User: How does an antibody grip a surface that mixes charged helical side chains, hydrophobic ones and a strand whose backbone can take hydrogen bonds? That is the problem at this site on a bacterial DUF5678 domain-containing protein.

Target sequence: MTDKKRFLEKNSILIKEFDRYVLEHPAFANKIPDNALVVMHLEGDDEFNNWAKETAQSVAEKDNPIVYVTITELKPVRSRIEKLKLELAA

Starting antibody Fv: VH: QVQLVQSGAEVKKPGSSVKVSCKASGYTSDDYLISWVRQAPGQGLEYLGIIDLEDGETNYNEKFKGRVTITADKSTSTAYMELSSLRSEDTAVYYCARGPLMDFEIPNPEFVWGQGTMVTVSS VL: DVVMTQSPLSLPVTLGQPASISCRSSQNLLFFIAGPNLYWFQQRPGQSPRRLIYKVSKRDSGVPDRFSGSGSGTDFTLKISRVEAEDVGVYYCMQSFDDTWTFGQGTKLEIK

Computed backbone of the complex, before any changes:
């Protein structure tokens, strides 16, 4: 997996988390400027944050205010298994 | 300039499989993807799935998961799409299309479609 | 999960008159780097599709300036300022995100 692909996958994960957050906090969406280019940062991941910043500078248009959303803390990854059944083969 | 050339038309019986090829020619970069799209007669465009020719990673439309298999041969710059358990409603023109891995760039890399492959499923 | 809905599905237009095609996303499209990209394609009769517009409003190379794209949020529009005979065909909007392409149903443009 290339570095570009690794960064794109992380970016997609953070976008999906942010979209869920905005859906759960609709008043927050009003704080985002019209036509804003939203750039995800994750505190503590300098390599990703540098990639995201450089990419934003290369793709931004003059009427796209750049808005950084820095995630300072993510909940730990935990199992999503709600129920299971263990069976030993006969 | 990149061109996508697909294999020829196919006539298949229900229950069989079809494998369509898509050969990329011209200058290619390490950072491009091949997608497959179909179009039934008189109908709209329908996305099937995508493959990264560099590492062979795939993603499929959930509707076709389990019936579609997309593969690649990097040495020949050729992608393949195989659709199994064919039914009459699978009759369509099947297209491959090239988009870059980073399709958000400005200027945007060239977006290329193959010429299409007619697959007819009839008893 | 995203659905792209086009209107109208059929668009008869007099030569030389403007045409407008709407595309609505089921989800609000915020602009991210490598986030959702909004394309417009033209498919002339008997031909493969060809890209007209990328990133909502950017014309592809060789696309006449009578074609323009606009929109934000859930609502996007392709406009043709003066329809010509060569513009006959079906027009599709498409969202690209996370290696997934989602097409609208298509709008058939015809000369009446």
């Amino acid at each position: 997996m290339t570095d570009k692909k690794r960064f794109l996958e992380k970016n997609s994960i953070l976008i999906k988390e942010f979209d869920r957050y905005v859906l759960e906090h609709p008043a927050f969406a009003n704080k985002i400027p019209d036509n804003a280019l939203v750039v995800m940062h994750l505190e503590g991941d300098d390599e990703f944050n540098n990639w995201a910043k450089e990419t934003a500078q290369s793709v931004a248009e003059k009427d796209n205010p750049i808005v950084y959303v820095t995630i300072t803390e993510l909940k730990p990854v935990r199992s999503r298994i709600e129920k299971l059944k263990l069976e030993l083969a006969a | 300039q990149v061109q996508l050339v697909q294999s020829g038309a196919e006539v298949k019986k229900p229950g069989s499989s079809v494998k369509v090829s898509c050969k990329a020619s011209g200058y290619t970069s390490d950072d491009y993807l091949i997608s497959w799209v179909r179009q039934a007669p008189g109908q709209g465009l329908e996305y099937l799935g995508i493959i990264d020719l560099e590492d062979g990673e795939t993603n499929y439309n959930e509707k076709f998961k389990g019936r579609v298999t997309i593969t690649a041969d990097k040495s020949t710059s050729t992608a393949y799409m195989e659709l199994s358990s064919l039914r009459s409603e699978d009759t369509a023109v099947y297209y491959c299309a090239r988009g870059p891995l980073m399709d958000f760039e400005i200027p945007n890399p060239e977006f290329v479609w193959g010429q299409g492959t007619m697959v007819t499923v009839s008893s | 999960d995203v659905v792209m809905t086009q209107s109208p599905l059929s668009l008869p237009v007099t030569l030389g008159q403007p045409a407008s095609i709407s595309c609505r996303s089921s989800q609000n499209l915020l602009f991210f780097i490598a986030g959702p990209n909004l394309y417009w394609f033209q498919q002339r009769p008997g031909q493969s599709p060809r890209r007209l517009i990328y990133k909502v409003s950017k014309r592809d190379s060789g696309v006449p300036d009578r074609f323009s794209g606009s929109g934000s949020g859930t609502d996007f529009t392709l406009k043709i300022s003066r329809v010509e005979a060569e513009d006959v065909g079906v027009y599709y909007c498409m969202q690209s995100f996370d290696d997934t392409w989602t097409f609208g149903q298509g709008t058939k443009l015809e000369i009446k």

Reply: The starting design divides the work. Acidic residues in heavy CDR-H2 pair with target K5, heavy CDR-H3 covers target L8, and light CDR-L1 lies against hydrophobic side chains around target V38. Numbering is sequential along each chain. All structures and outcomes here are computed predictions, untested by experiment. Each design is built on, and compared with, the best so far, called the template.

User: What happens with heavy L101W and light I33M together?

Reply: Predicted affinity falls. In the template, heavy L101 rests on target L8, and light I33 nestles among target L37, W51, A52, T55 and A56. A bulkier ring or a longer, unbranched chain may fit poorly, but this design has no reliable bound structure, and the two effects cannot be separated. Neither replacement is kept.

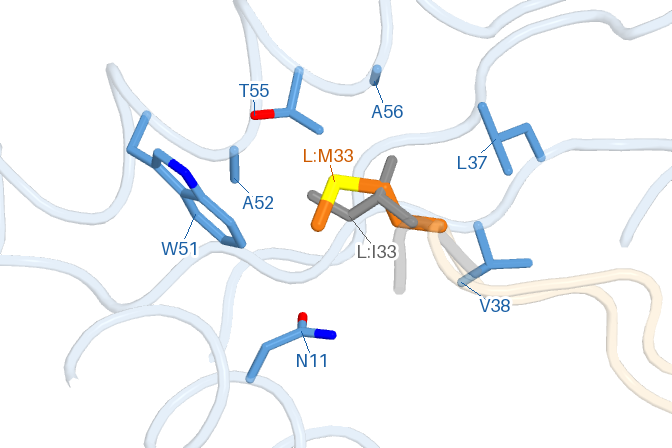
Light I33M near target N11, L37, W51 and T55, with the old side chain gray, the new one orange and target residues blue. These views use one predicted model apiece and draw its polar contacts as dashes; the text counts only contacts that most of the models share.

User: And heavy I106M with light F32L?

Reply: The modelled interface deteriorates, so the template stays. Heavy I106 lies against target E61, while the light F32 ring meets target I15, F18, V38 and M40. Both replacements stay hydrophobic but change shape. Where they settle is uncertain, and this pair alone cannot assign blame.

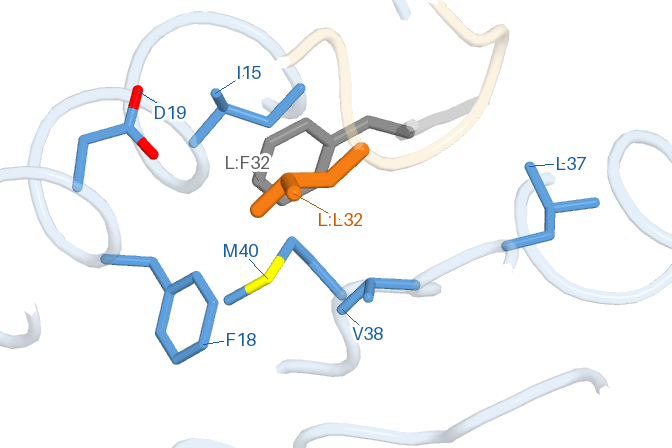
Light F32L beside target I15, F18, V38 and M40.

User: What does heavy D31Q do?

Reply: Predicted affinity is about the same. This CDR-H1 position makes no consistent target contact as either aspartate or glutamine, which probably explains why removing its charge matters little. The template keeps aspartate.

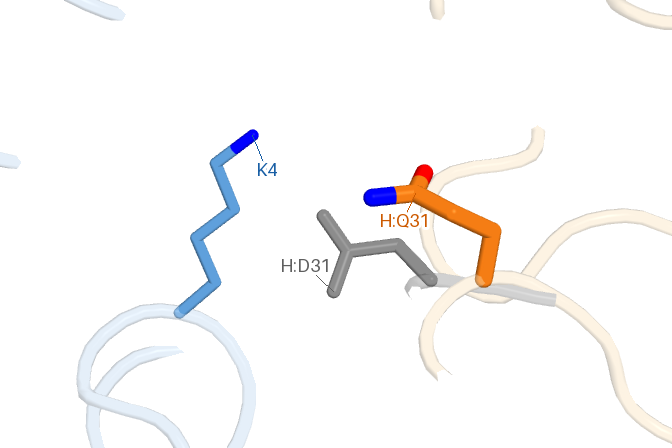
Heavy D31Q with target K4.

User: How about light F32L combined with light A34M?

Reply: Predicted affinity falls, and both are dropped. Light A34 only grazes target L8 and N11. Methionine would need more room there, just as the aromatic ring two positions away is removed. Crowding is plausible, but the new arrangement is too uncertain to show it.

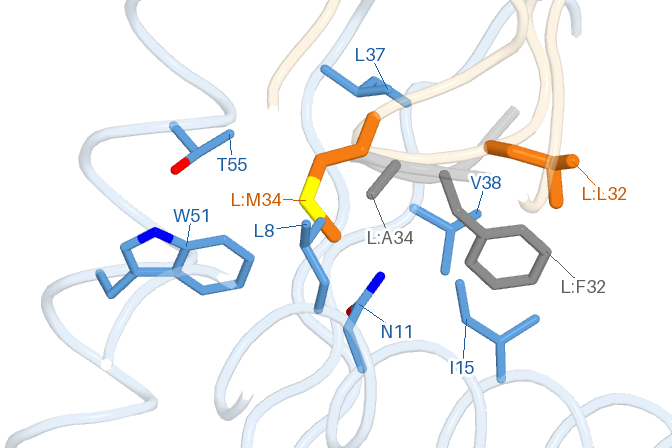
Light F32L and A34M with target L8, N11, I15 and V38.

User: What about light F32V alone?

Reply: The modelled interface deteriorates, with no dependable placement for the design. Phenylalanine spans from target I15 and F18 on a helix to V38 and M40 on the strand. Valine is probably too short to bridge them, and the template is unchanged.

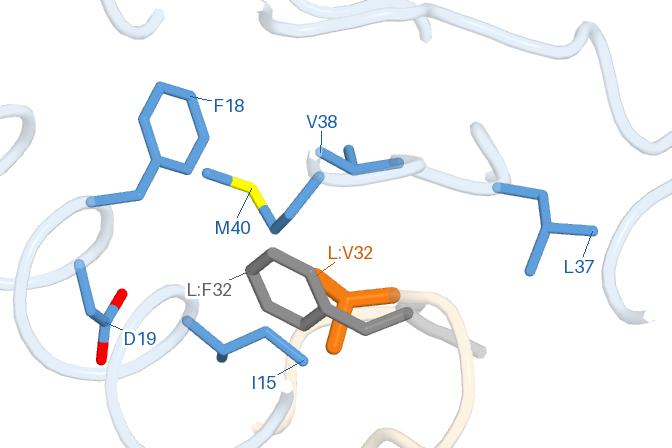
Light F32V among target I15, F18, V38 and M40.

User: And light F32L by itself?

Reply: Predicted affinity falls here too, so this replacement is unfavorable without either earlier partner. Leucine's contacts are unresolved, but the result suggests that hydrophobicity is not enough, and that this patch prefers the broad, flat ring. Phenylalanine stays.

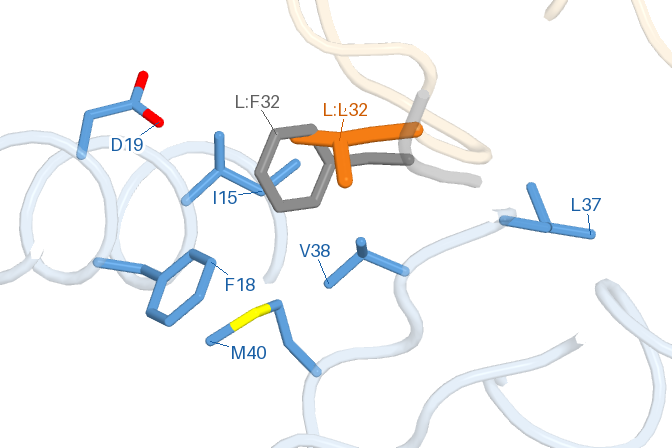
Light F32L with target I15, F18, D19, L37, V38 and M40.

User: What follows from heavy D52Y plus light F32P?

Reply: The modelled interface deteriorates, and neither is adopted. Tyrosine lacks the charge that heavy D52 uses in its salt bridge to target K5. Proline removes the light F32 aromatic ring and restricts the loop backbone. Either could hurt, and there is no trustworthy geometry to distinguish them.

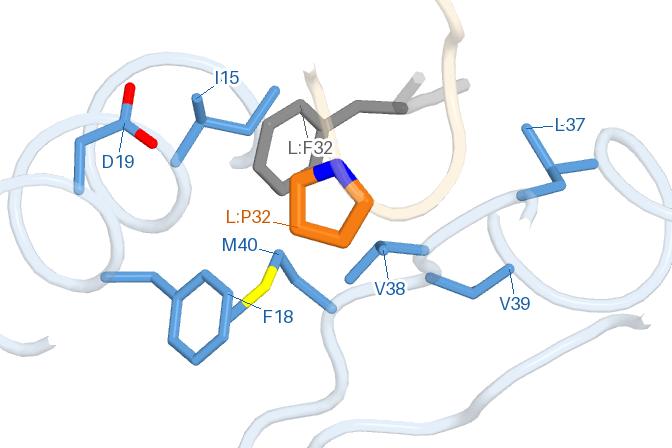
Light F32P, laid onto the template's pose, near target I15, F18, V38 and M40.

User: How does light I33T fare?

Reply: Predicted affinity falls, so isoleucine remains. Its backbone hydrogen-bonds to target N11, while its side chain occupies the largely nonpolar surroundings of target L37, W51 and A52. Threonine keeps the branching but is smaller and carries a hydroxyl. That probably suits these neighbors less, although its position cannot be established.

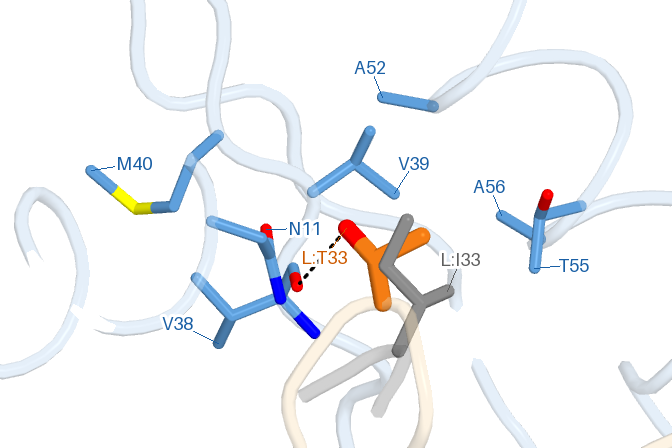
Light I33T near target N11, V38, A52, T55 and A56.

User: What does light F32Q give?

Reply: The modelled interface deteriorates, and the template stands. No clear bound arrangement emerges, but a polar amide would presumably give up water without finding good partners among the hydrophobic side chains that phenylalanine contacts. Like valine and leucine, glutamine also lacks the ring.

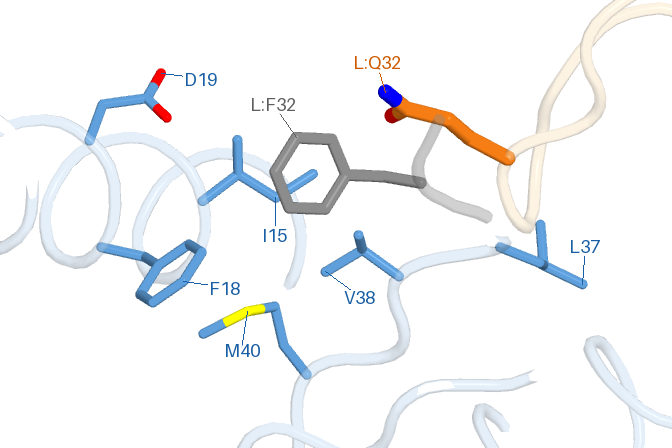
Light F32Q beside target I15, F18, V38 and M40.

User: What about light D98E, in CDR-L3?

Reply: Predicted affinity falls, and the replacement is discarded. Light D98 hydrogen-bonds to target S12 and forms a salt bridge with target K16, which it also lies against. Glutamate carries the same charge one carbon farther out. Its contacts are uncertain, but preserving charge evidently does not guarantee a fit.

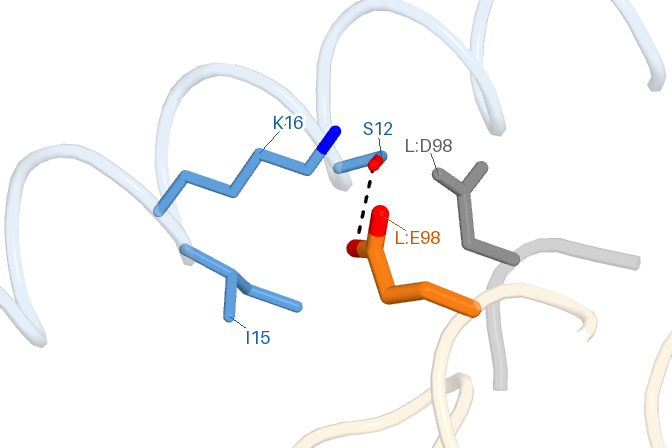
Light D98E with target S12, I15 and K16.

User: And light A34H?

Reply: The modelled interface deteriorates, so alanine stays. Its faint contact with target L8 and N11 need not mean there is spare room. An imidazole ring may be too large or too polar beside this helix, though the design cannot be placed well enough to tell.

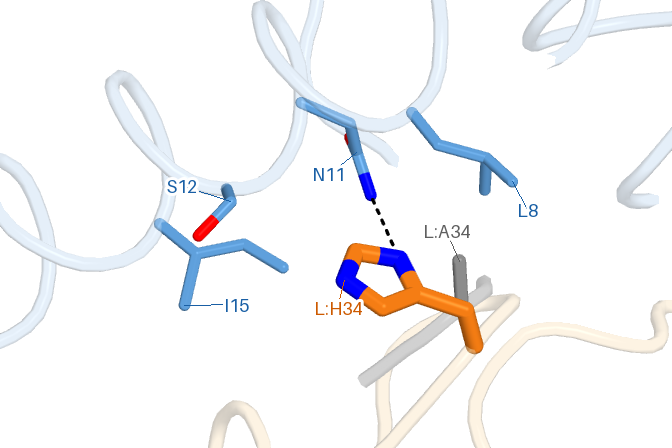
Light A34H beside target L8, N11, S12 and I15.

User: What if light F31V accompanies light A34H?

Reply: Predicted affinity falls, and the pair is set aside. Light F31 makes a backbone-to-backbone hydrogen bond with target V38, whose fate is unclear in this poorly defined complex. Because light A34H is unfavorable alone, the result says little about valine.

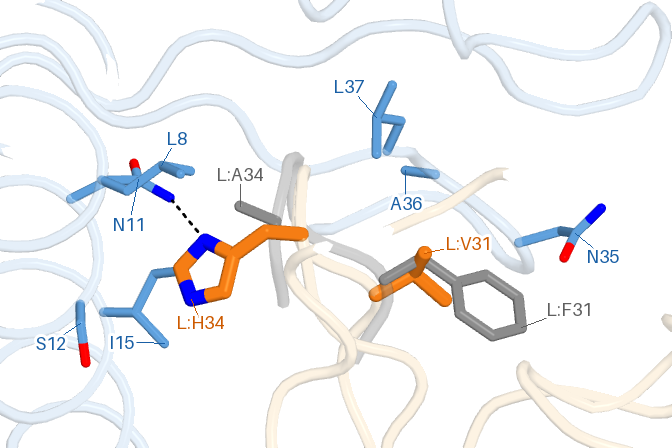
Light F31V and A34H with target L8, N11, A36 and L37.

User: What comes of light L29F with light D98F?

Reply: Predicted affinity rises sharply, and this design becomes the template. Light position 29 has no steady target contact before or after. Light F98 gives up aspartate's hydrogen bond and salt bridge, and instead lies along target L8, E9 and S12. Elsewhere, light I33 gains a backbone-to-backbone hydrogen bond with target V38, and light F97 gains contact with target S12.

Covering this helix face with a ring may be worth more than polar bonds that must compete with water. Still, light L29F could help by shaping its loop, so the credit belongs to the pair.

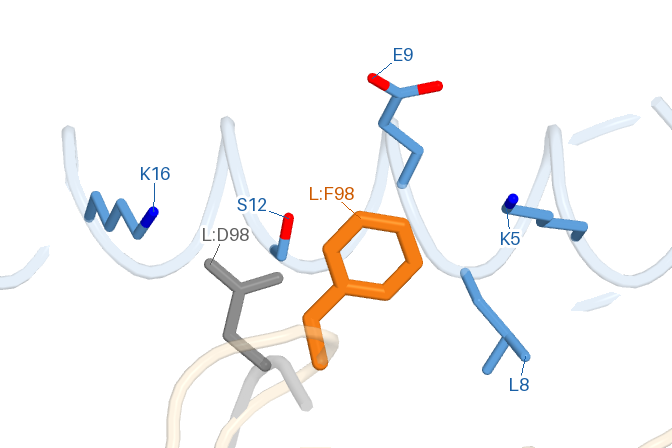
Light D98F with target K5, L8, E9, S12 and K16.

User: On that template, what do heavy F104Q and light F31V do?

Reply: The modelled interface improves, and both are carried forward. Heavy F104 rests on target L8 and T55, whereas glutamine only brushes target V59. Light V31 keeps the backbone bond to target V38, and light K58 loses its salt bridge to target E61. These contacts do not explain the gain, and neither replacement is isolated.

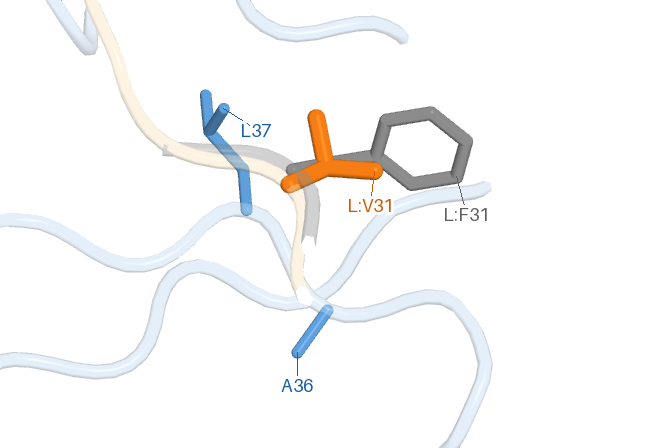
Light F31V beside target A36 and L37.

User: How about light N28S with light F32S?

Reply: Predicted affinity falls steeply, leaving the template as it is. Light N28 makes only glancing contact with target D19, whereas light F32 covers the hydrophobic patch. The design has no well-defined bound position. Small, polar serine in place of the ring is the likelier cause, given the single replacements there, but light N28S may contribute.

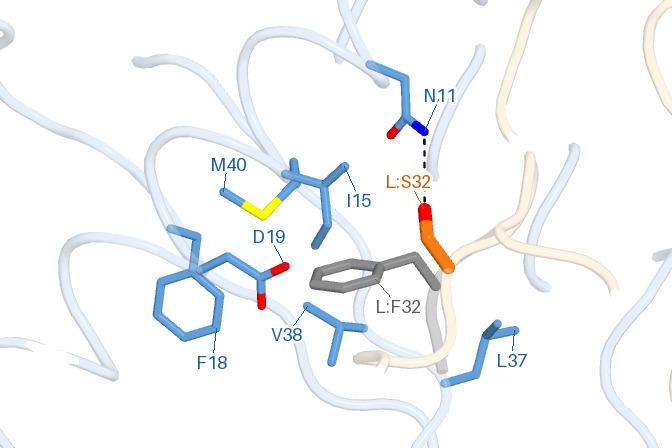
Light F32S among target I15, F18, V38 and M40.

User: What is the effect of light V31N?

Reply: Predicted affinity rises, and asparagine joins the template. It makes the same backbone bond to target V38 as valine and phenylalanine, so the contacts leave the gain unexplained. Perhaps a polar side chain better suits the solvent exposure or the loop's shape here.

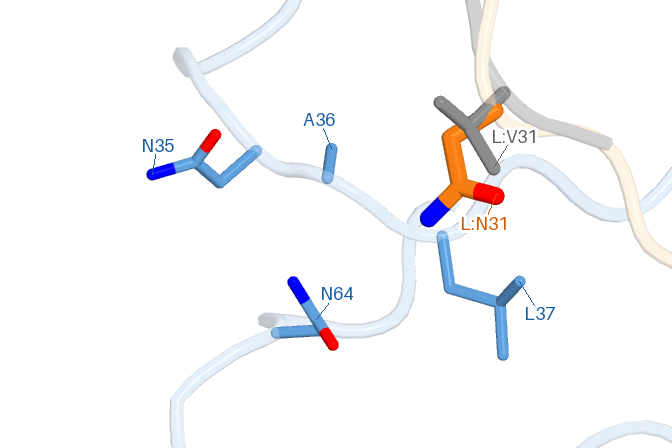
Light V31N near target N35, A36, L37 and N64.

User: And heavy E57Q?

Reply: The modelled interface holds about level, so glutamate stays. Heavy E57 forms a salt bridge with target K5 but sits near the negative charge of target E9. Glutamine hydrogen-bonds to that lysine instead. Weaker attraction and relieved repulsion may roughly cancel.

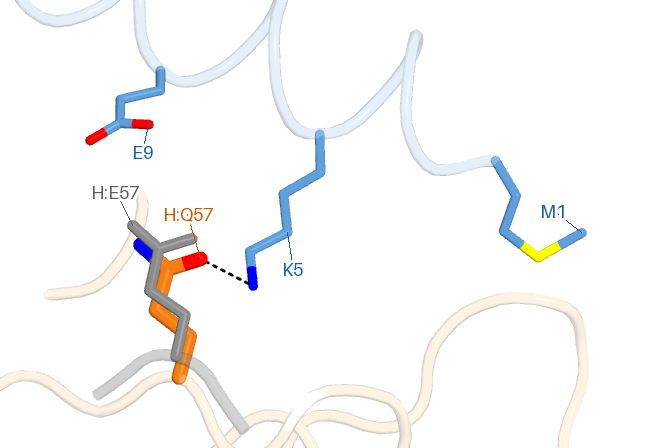
Heavy E57Q with target M1, K5 and E9.

User: What about heavy E105L with light A34G?

Reply: The modelled interface deteriorates, and neither is kept. Heavy E105 trades its salt bridge to target K4 for leucine packing on that residue. Light G34 loses alanine's faint contacts with target L8, N11 and I15.

Other contacts shift too. Heavy D31 gains a salt bridge to target K4, light L30 meets target I32, and light F98 reaches target I15. However, heavy D52 stops packing against target K5, and light I33 loses its contact with target L37 and its backbone bond to target V38. Glycine may loosen that loop, but either replacement could be responsible.

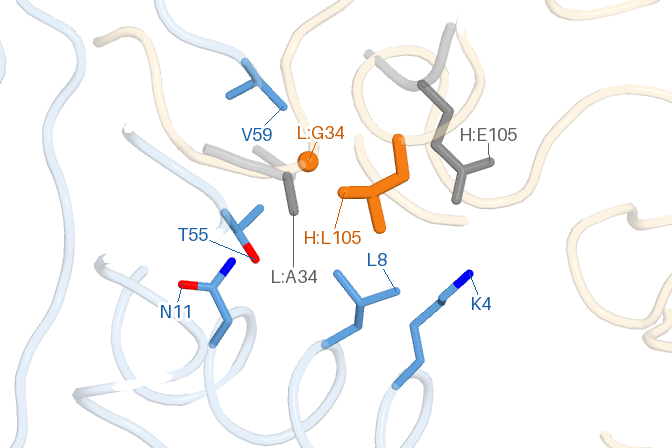
Heavy E105L and light A34G with target K4, L8, N11, T55 and V59.

User: Which design is best overall, and what does this target want from a binder?

Reply: The best carries light L29F, F31N and D98F with heavy F104Q. Its predicted affinity is far above the start's, and its interface is confidently modelled.

Its sequence: VH: QVQLVQSGAEVKKPGSSVKVSCKASGYTSDDYLISWVRQAPGQGLEYLGIIDLEDGETNYNEKFKGRVTITADKSTSTAYMELSSLRSEDTAVYYCARGPLMDQEIPNPEFVWGQGTMVTVSS VL: DVVMTQSPLSLPVTLGQPASISCRSSQNFLNFIAGPNLYWFQQRPGQSPRRLIYKVSKRDSGVPDRFSGSGSGTDFTLKISRVEAEDVGVYYCMQSFFDTWTFGQGTKLEIK

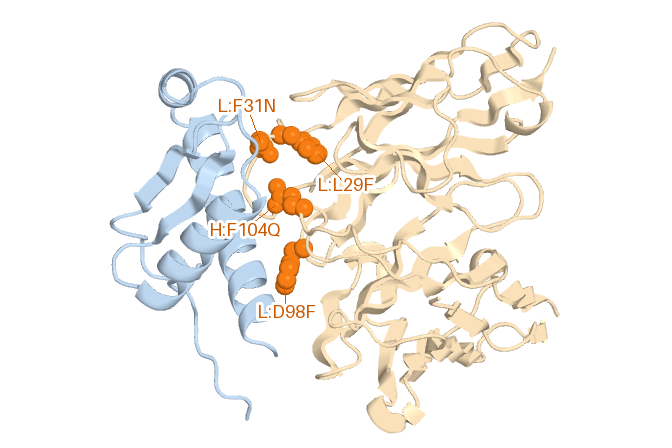
The whole final complex, with the target pale blue, the binder pale orange and side chains that differ from the start as orange spheres.

The predictions favor a hydrophobic center on the light chain: an aromatic F32 against target I15, F18, V38 and M40, and a branched, nonpolar I33 among target L37, V39, W51 and A52. Backbone bonds from light N31 and I33 fasten that loop to target V38, with asparagine preferred over valine at light 31. Light F97 and F98 lay rings along the target helix from K5 to K16.

Around this center, the favored design sets heavy L101, M102 and Q104 against target L8, T55 and V59, respectively. It also matches charges: heavy D52, D55 and E57 with target K5, heavy E105 with target K4, and light K55 with target E61. A neutral amide serves about equally at heavy 57.

The predictions disfavor smaller aliphatic or polar side chains at light 32, threonine at light 33, added bulk such as histidine at light 34, and glutamate at light 98.